# Reading a Binding Site Through Eighteen Variants

One acidic residue stands out at this site: a glutamate on the target's last strand, with greasy side chains close by. A binder has to satisfy its charge while also covering the oily surface around it.

The target is an Immunity MXAN-0049 protein domain-containing protein from Stenotrophomonas. Everything here, structures and outcomes alike, is computed; no assay has tested whether any of these designs binds.

Target sequence: MIEGQRTRGSYFVLIVETCVDCVGESRSEFGRFERDDPVRPDLAGQYRAFAKLALGGGKVGSWHIFRIGGFGAALIVSGEVKSRLEWAGVTDVIFEQVG

Starting binder sequence: SYHRARPGRDLGGPLEVRVYAPERRHVEAFLSALRSNPLIRGLKIKARAAPEGDGWVLTIGIRTKDPESVKRELLKIARMPGVQVLIPIREASQ

This is the structural model for those sequences.
Amino acid sequence: MIEGQRTRGSYFVLIVETCVDCVGESRSEFGRFERDDPVRPDLAGQYRAFAKLALGGGKVGSWHIFRIGGFGAALIVSGEVKSRLEWAGVTDVIFEQVG
Amino acid sequence: SYHRARPGRDLGGPLEVRVYAPERRHVEAFLSALRSNPLIRGLKIKARAAPEGDGWVLTIGIRTKDPESVKRELLKIARMPGVQVLIPIREASQ
Repeated sequence: MIEGQRTRGSYFVLIVETCVDCVGESRSEFGRFERDDPVRPDLAGQYRAFAKLALGGGKVGSWHIFRIGGFGAALIVSGEVKSRLEWAGVTDVIFEQVG
Repeated sequence: SYHRARPGRDLGGPLEVRVYAPERRHVEAFLSALRSNPLIRGLKIKARAAPEGDGWVLTIGIRTKDPESVKRELLKIARMPGVQVLIPIREASQ
């Protein structure tokens, strides 16, 4: 999926289910859930936070909109999608460049 | 290039952190740890907790002149049981 669409008098909900294993761990700062987390053992091995996020160059392929595999709270968009959303007048989104 | 997209406006405000956990006590424990942390306890902090879905979200605004040090300290506090923490990843000096 390349972009969302907005029409006058209507709202468009962008639902992104694609997850991509895209983290360049050597260039990122992050934590993971431990195997024995006393509250969320079901999340073992998943990312729990990023202080610095960089993507592996060859890991993203040609995806334009996706979530980070293992950290679905993070929605990632290409510069092309960012530009199209800004051109369409989307204002309640902050875009944070990743490494 | 690629960008993380998140809800919000105006990047000139305080460092905004979101903490997700299944129960209120987990996010409150995170806030308590944050407020007692030696690097963070002297900073201006605004916090609000609310139910969201099947769990709880804590939203924290932290005003700091050294956002990179605060982000790294937050990563340490994020090791508390059951919390997943969304920390800003851009430079916060705008």

The glutamate is E96 of the target. In the starting model, the binder's R4, R6 and R90 all form salt bridges with it. The binder's first strand pairs with the target strands on either side, and its Y2 sits among L55, V60, F66, I76 and V77. Further along, the binder's last strand pairs with the target around R48, and its P22, H26 and P81 rest on V39.

Each variant below starts from the best design so far.

## 1. P7→S

P7 lies at the end of the binder's first strand, where it makes only slight contact with the target's D92 and I94. The mutation swaps a rigid ring for a small polar side chain.

Once P7→S is made, the interaction with the target is predicted to be preserved, about level with the best design so far. S7 makes equally slight contact with D92 and V93, which probably explains the small effect. The mutation is not carried forward.

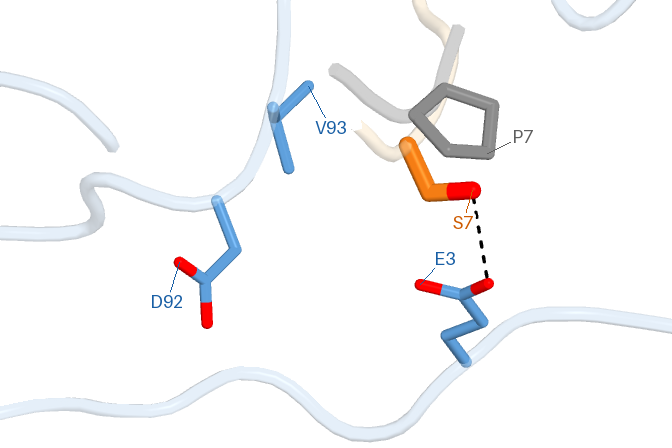
P7→S beside target residues D92 and V93, with the old side chain in gray, the new one in orange and the target in blue. Dashes in these pictures mark polar contacts in a single prediction; only those that persist from model to model count as bonds in the text.

## 2. R4→F, R9→V and G53→D

R4, on the first strand, packs on I76, forms a salt bridge with E96 and pairs with it through the backbone. R9, in the following loop, forms a salt bridge with D92. G53, in another loop, has no steady contact.

This variant is predicted to gain affinity for the target, and all three mutations are carried forward. F4 keeps the backbone pairing and now packs on L53, A74, I76, V98 and E96. D53 forms a salt bridge with R67, while V9 barely meets I94. The broad aromatic packing may outweigh the lost charge pairs, but the three mutations were not separated.

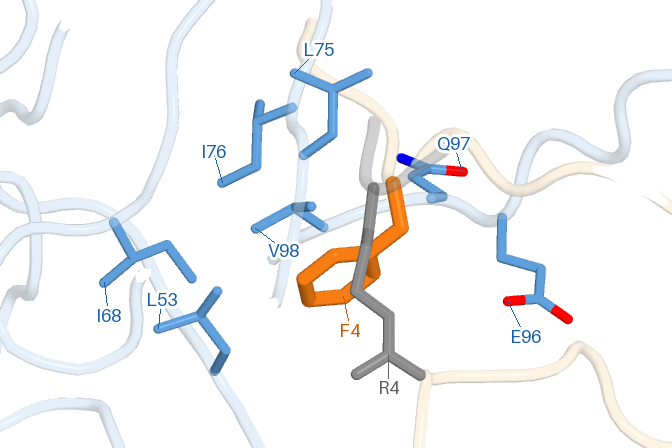
R4→F among target residues L53, I76, E96 and V98.

## 3. H3→Y, D10→I and I87→F

H3, on the first strand, packs on K82, F95 and Q97. D10, in a loop, only grazes I94. I87, on the last strand, packs on A51 and pairs with F50 through its backbone.

Together, these mutations within the binding region are predicted to have a neutral influence on binding to the target, so the best design so far stands. Y3 holds its neighbors and adds G79 and E96, I10 packs on I94, and F87 keeps the contacts of I87. One aromatic ring replacing another at position 3, and one greasy side chain replacing another at 87, may explain why so little changes.

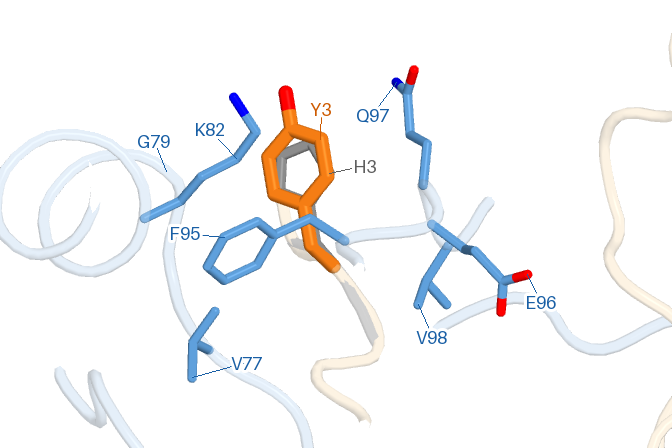
H3→Y near target residues G79, K82, F95, E96 and Q97.

## 4. G8→E

G8 sits in the loop after the first strand and makes a backbone hydrogen bond with D92. The mutation puts a long acidic side chain there.

Once G8→E is introduced, the interaction between this binder and the target is expected to weaken greatly, and the mutation is dropped. The bond to D92 disappears, E8 barely touches I94, and Y2 loses its packing on L55 and V60. A likely reason is that a bulky negative charge is poorly suited to a spot beside acidic D92.

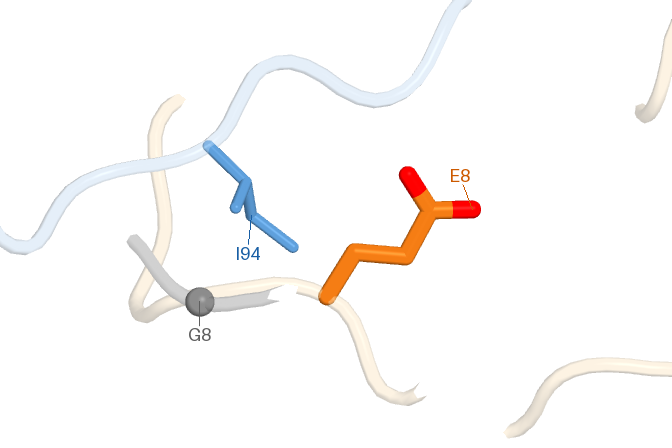
G8→E near target residue I94, with the old binder laid onto the new pose.

## 5. Y2→P

Y2 packs on L55, V60, F66, I76, V77 and S78. Its side chain also hydrogen-bonds to the backbone of W63, and its own backbone pairs with V98.

Once Y2→P is made, the interaction with the target is predicted to be undermined, and Y2 stays. P2 keeps the pairing with V98 but packs only on L55. Proline is smaller and has no hydroxyl group, so it probably cannot replace either the broad packing or the bond to W63.

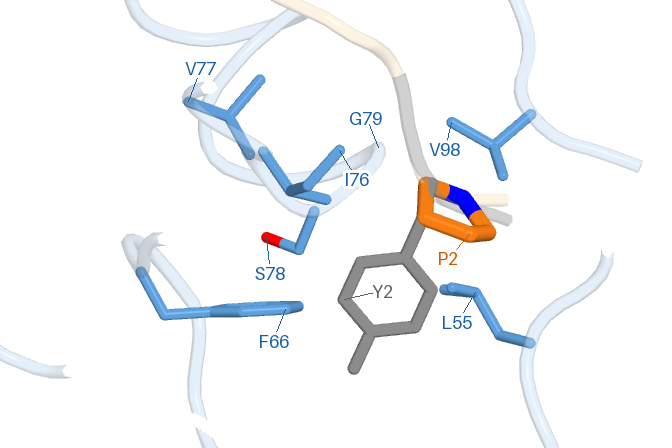
Y2→P among target residues L55, F66, I76, V77 and V98.

## 6. R6→E, R18→L and M80→S

R6, on the first strand, packs on I94 and pairs with it through the backbone. R18, on the second strand, forms a salt bridge with E96. M80, in a loop, makes a backbone hydrogen bond to R48.

This variant is predicted to lose a great deal of affinity for the target, and none of its mutations is kept. E6 barely touches I94, L18 has no steady contact, and S80 keeps its backbone bond. Reversing one charge and removing another near acidic E96 is a plausible cause, though the mutations are not isolated.

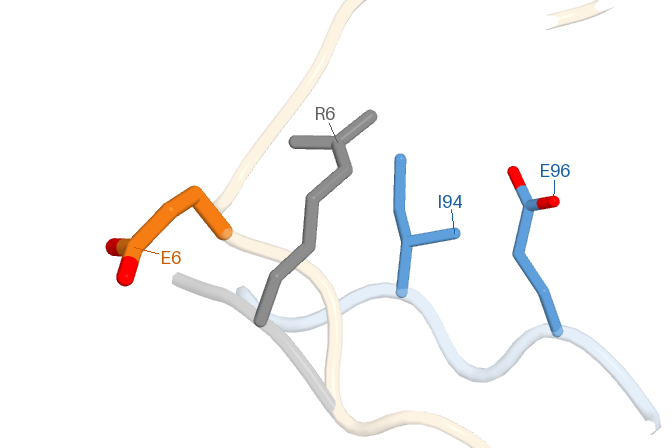
R6→E beside target residues I94 and E96.

## 7. H3→Y, F4→L and V27→L

H3 packs on K82, F95 and Q97, and F4 on L53, A74, I76, E96 and V98. V27, on the first helix, has no steady contact.

This combination is predicted to disfavor binding to the target and is set aside. Y3 again gains G79 and E96, L27 still touches nothing steadily, and L4 keeps only A74 and I76. Since H3→Y was also part of the neutral third variant, the smaller, non-aromatic side chain at position 4 is the likelier problem, but this remains unproven.

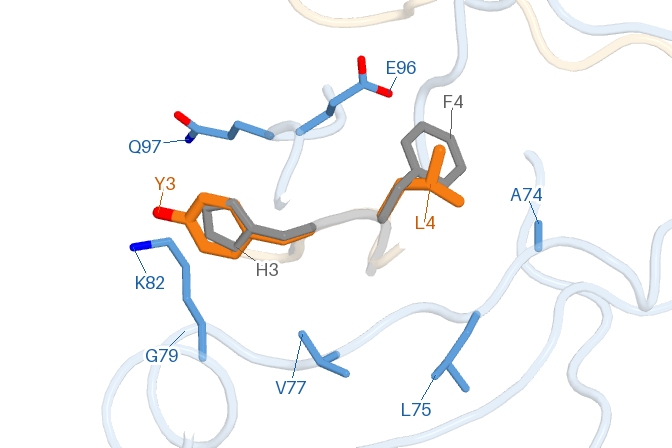
H3→Y and F4→L near target residues A74, V77, K82, E96 and Q97.

## 8. H26→Y

H26, on the first helix, packs on V39. The mutation keeps an aromatic ring but makes it larger.

Once H26→Y is introduced, the modelled interaction between this binder and the target weakens, so H26 remains. Y26 still packs on V39, but nearby P22 loses V39, P81 loses P38, and G82 loses its backbone bond to D37. The extra bulk may be crowding these neighbors.

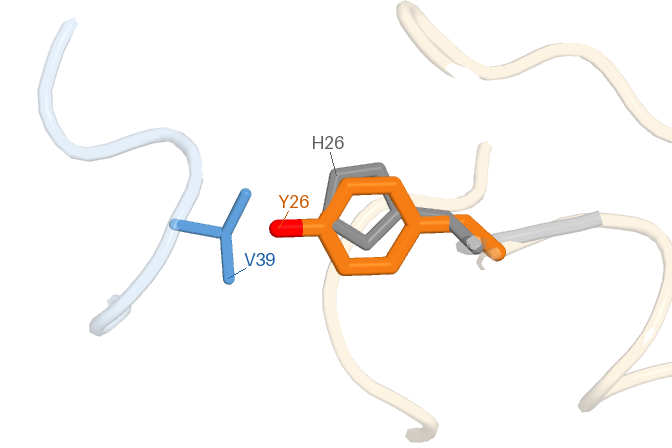
H26→Y against target residue V39.

## 9. R6→E, P7→A and R79→N

R6 packs on and pairs with I94, and P7 barely touches D92 and V93. R79, at the end of the second helix, makes a backbone hydrogen bond to R48.

Once these three mutations are made, the interaction with the target is predicted to be undermined, and none is carried forward. A7 gains packing and a backbone bond at D92, but E6 loses its firm hold on I94 and N79 barely touches R48. An acid at position 6, near D92 and E96, is again a reasonable suspect, though not an isolated one.

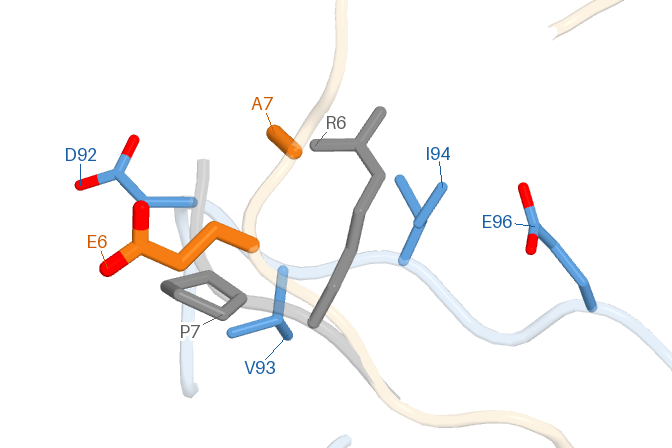
R6→E and P7→A near target residues D92, V93, I94 and E96.

## 10. A5→L, P7→S and L75→V

A5, on the first strand, packs on V77 and F95 and pairs with L75 of the target. P7 barely touches D92 and V93. The binder's own L75, on its second helix, packs on A51.

This variant is predicted to gain affinity for the target, and all three mutations are carried forward. L5 keeps the pairing and extends its packing to the target's L75 and V93. S7 changes little, as it did alone, and V75 barely touches A51. The larger greasy side chain at position 5 fits the gain best, though it was not tested alone.

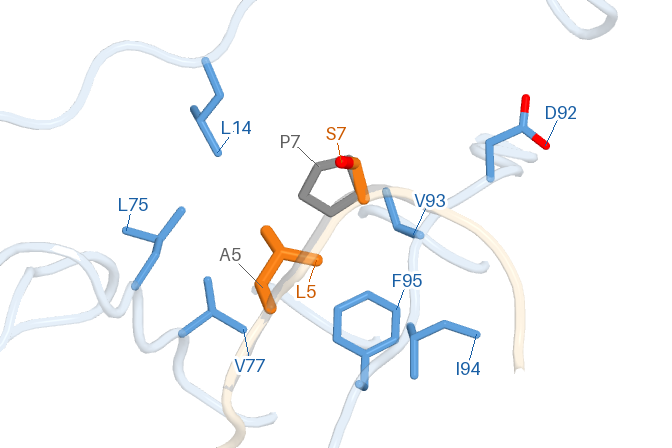
A5→L and P7→S near target residues L75, V77, D92, V93 and F95.

## 11. R18→W

R18, on the second strand, now barely touches E96. The mutation replaces its charge with a large aromatic ring.

R18→W, within the binding region of the binder, is predicted to favor binding to the target, and it is carried forward. W18 packs on F71 and A73, while R90 regains a salt bridge with E96. F4 gives up L53, I76 and V98, so the gain has a cost. Aromatic packing on F71 probably suits this spot better than a loosely placed charge.

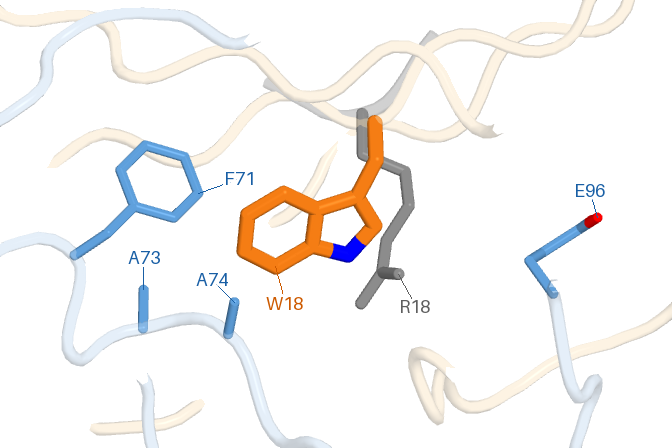
R18→W over target residues F71 and A73, with E96 nearby.

## 12. D10→V, H26→L and R90→W

D10 barely touches I94, H26 packs on V39, and R90, near the end of the chain, forms a salt bridge with E96.

Once these mutations are introduced, the interaction between this binder and the target is expected to weaken sharply, and all three are dropped. V10 packs on I94, but L26 loses V39 and W90 barely touches E96. Tryptophan has no positive charge to offer E96, which may account for part of the loss.

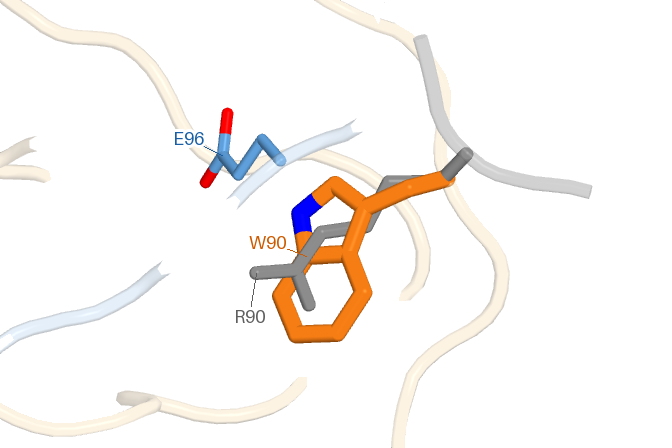
R90→W beside target residue E96.

## 13. P22→A

P22, in a loop, packs on V39 and R40. Alanine is smaller and more flexible.

Once P22→A is made, the interaction with the target is predicted to be badly undermined, so P22 stays. A22 barely touches R40 and no longer reaches V39. Nearby, P81 loses P38 and G82 loses its bond to D37. The smaller side chain probably leaves this patch poorly covered.

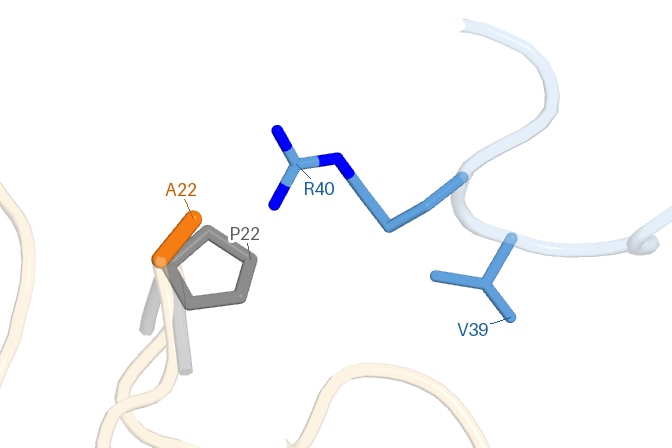
P22→A near target residues V39 and R40.

## 14. E16→Y, W18→F and P81→W

E16, on the second strand, sits close to E96, like charge near like. W18 packs on F71 and A73, and P81, in a loop, packs on P38 and V39.

This variant is predicted to lose much of its affinity for the target, and nothing from it is kept. Y16 packs on I94 and E96, but F18 leaves F71 and A73 for E96, and W81 barely touches V39. The lost packing at 18 and 81 may outweigh the relief of charge at 16, though the mutations are not separated.

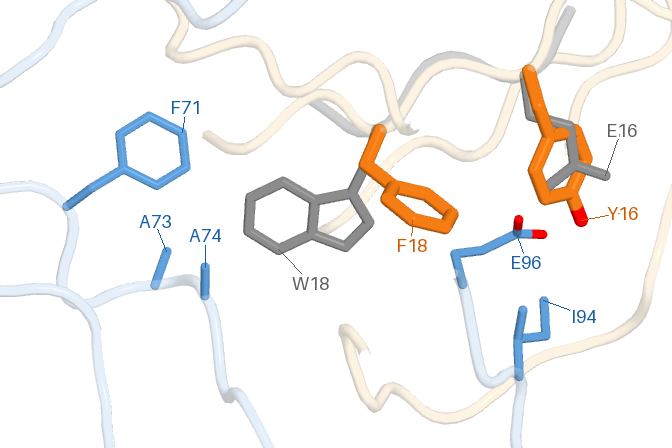
E16→Y and W18→F near target residues F71, A73, I94 and E96.

## 15. I87→T

I87, on the last strand, packs on A51 and pairs with F50 through its backbone.

I87→T, within the binding region of the binder, is predicted to disfavor binding to the target strongly, and I87 is retained. T87 keeps the pairing, and its side chain adds hydrogen bonds to the backbone of F50 and A51. It loses the packing on A51, however, and W18 loses F71 and A73. A smaller, more polar side chain seems a poor substitute for a greasy one here.

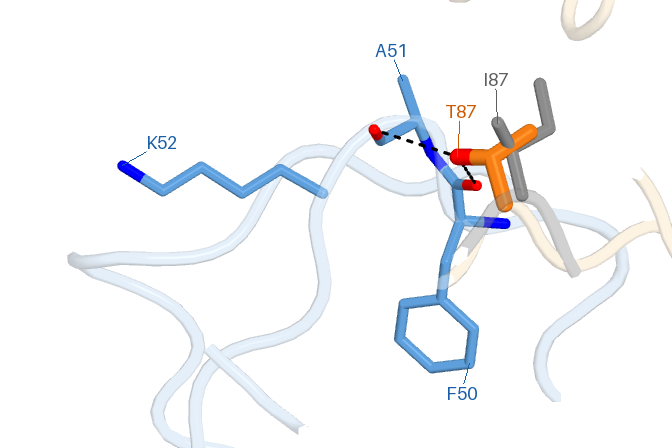
I87→T beside target residues F50 and A51.

## 16. G82→V

G82, in the loop before the last strand, makes a backbone hydrogen bond to D37. The mutation adds a branched side chain.

Once G82→V is introduced, the interaction between this binder and the target is predicted to weaken greatly, and G82 stays. The bond to D37 is gone, V82 barely touches R40, and W18 loses F71 and A73. The added bulk probably prevents the loop from sitting as close.

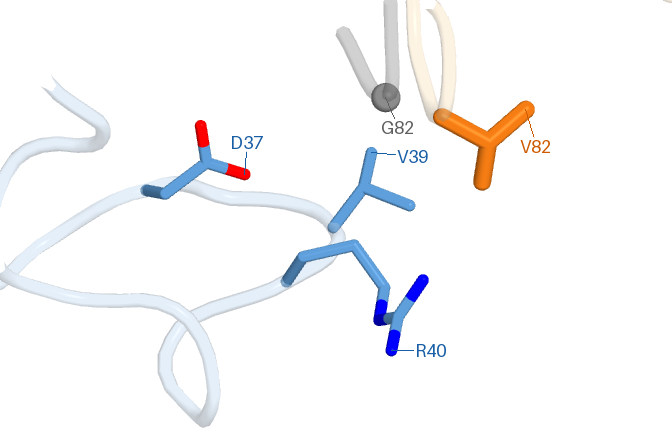
G82→V near target residues D37, V39 and R40.

## 17. W18→F, Y20→N and L86→G

W18 packs on F71 and A73, its strand neighbor Y20 on A73, and L86, on the last strand, on F71.

Once these mutations are made, the interaction with the target is predicted to be badly undermined, and all three are rejected. The model settles on no reliable arrangement, so the new contacts cannot be read. All three replacements are smaller, which may strip away much of the cover over F71 and A73.

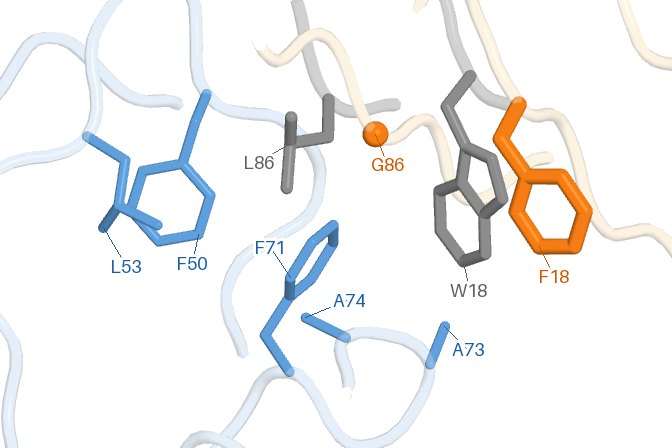
W18→F and L86→G near target residues F71 and A73.

## 18. R90→K

R90 forms a salt bridge with E96. Lysine is also positively charged.

This variant is predicted to keep the affinity of the best design so far, so R90 is left in place. K90 preserves the salt bridge, while G8 loses its backbone bond with V93. Keeping the positive charge is the likely reason for the small effect.

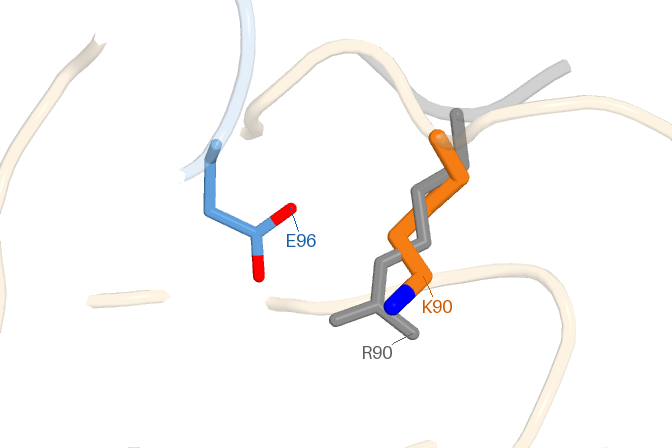
R90→K beside target residue E96.

## The final design

The overall best is the design reached with R18→W. It carries R4→F, A5→L, P7→S, R9→V, R18→W, G53→D and L75→V, and is predicted to bind far better than the starting design.

Final binder sequence: SYHFLRSGVDLGGPLEVWVYAPERRHVEAFLSALRSNPLIRGLKIKARAAPEDDGWVLTIGIRTKDPESVKRELVKIARMPGVQVLIPIREASQ

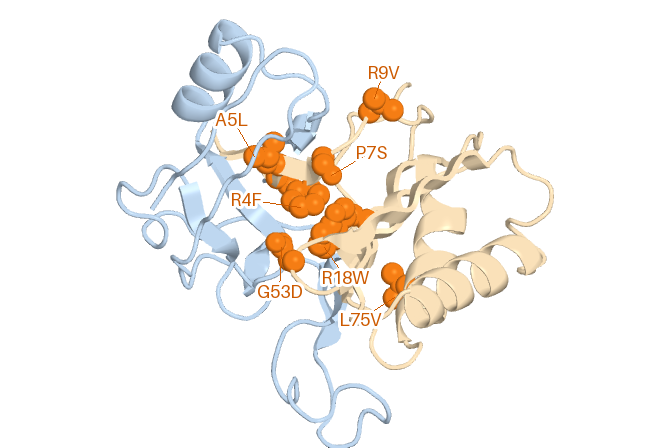
The whole final complex, with the target in pale blue, the binder in pale orange and the side chains that differ from the start as orange spheres.

## What this target wants from a binder

The predictions favor a greasy, partly aromatic surface with a positive charge reserved for E96. Tyrosine at position 2 fills the area around F66 and I76, and proline there is predicted to be worse. Phenylalanine at 4 and leucine at 5 appear in improved variants, though always alongside other mutations. Tryptophan at 18, tested alone against arginine, suits F71 and A73; phenylalanine appears there only in losing combinations.

At position 90, arginine and lysine perform about equally, so the positive charge seems to be what counts. Position 87 favors a greasy side chain over threonine. Around V39, P22 and H26 are best left alone, and glycine is favored at 8 and 82, where the larger side chains tried cost backbone bonds. Positions 3 and 7 look more forgiving.

What to avoid is extra acid near D92 and E96: glutamate at 8 is predicted to be very harmful, and glutamate at 6 appears only in losing combinations. E16 remains an open question, since it was changed only alongside other mutations.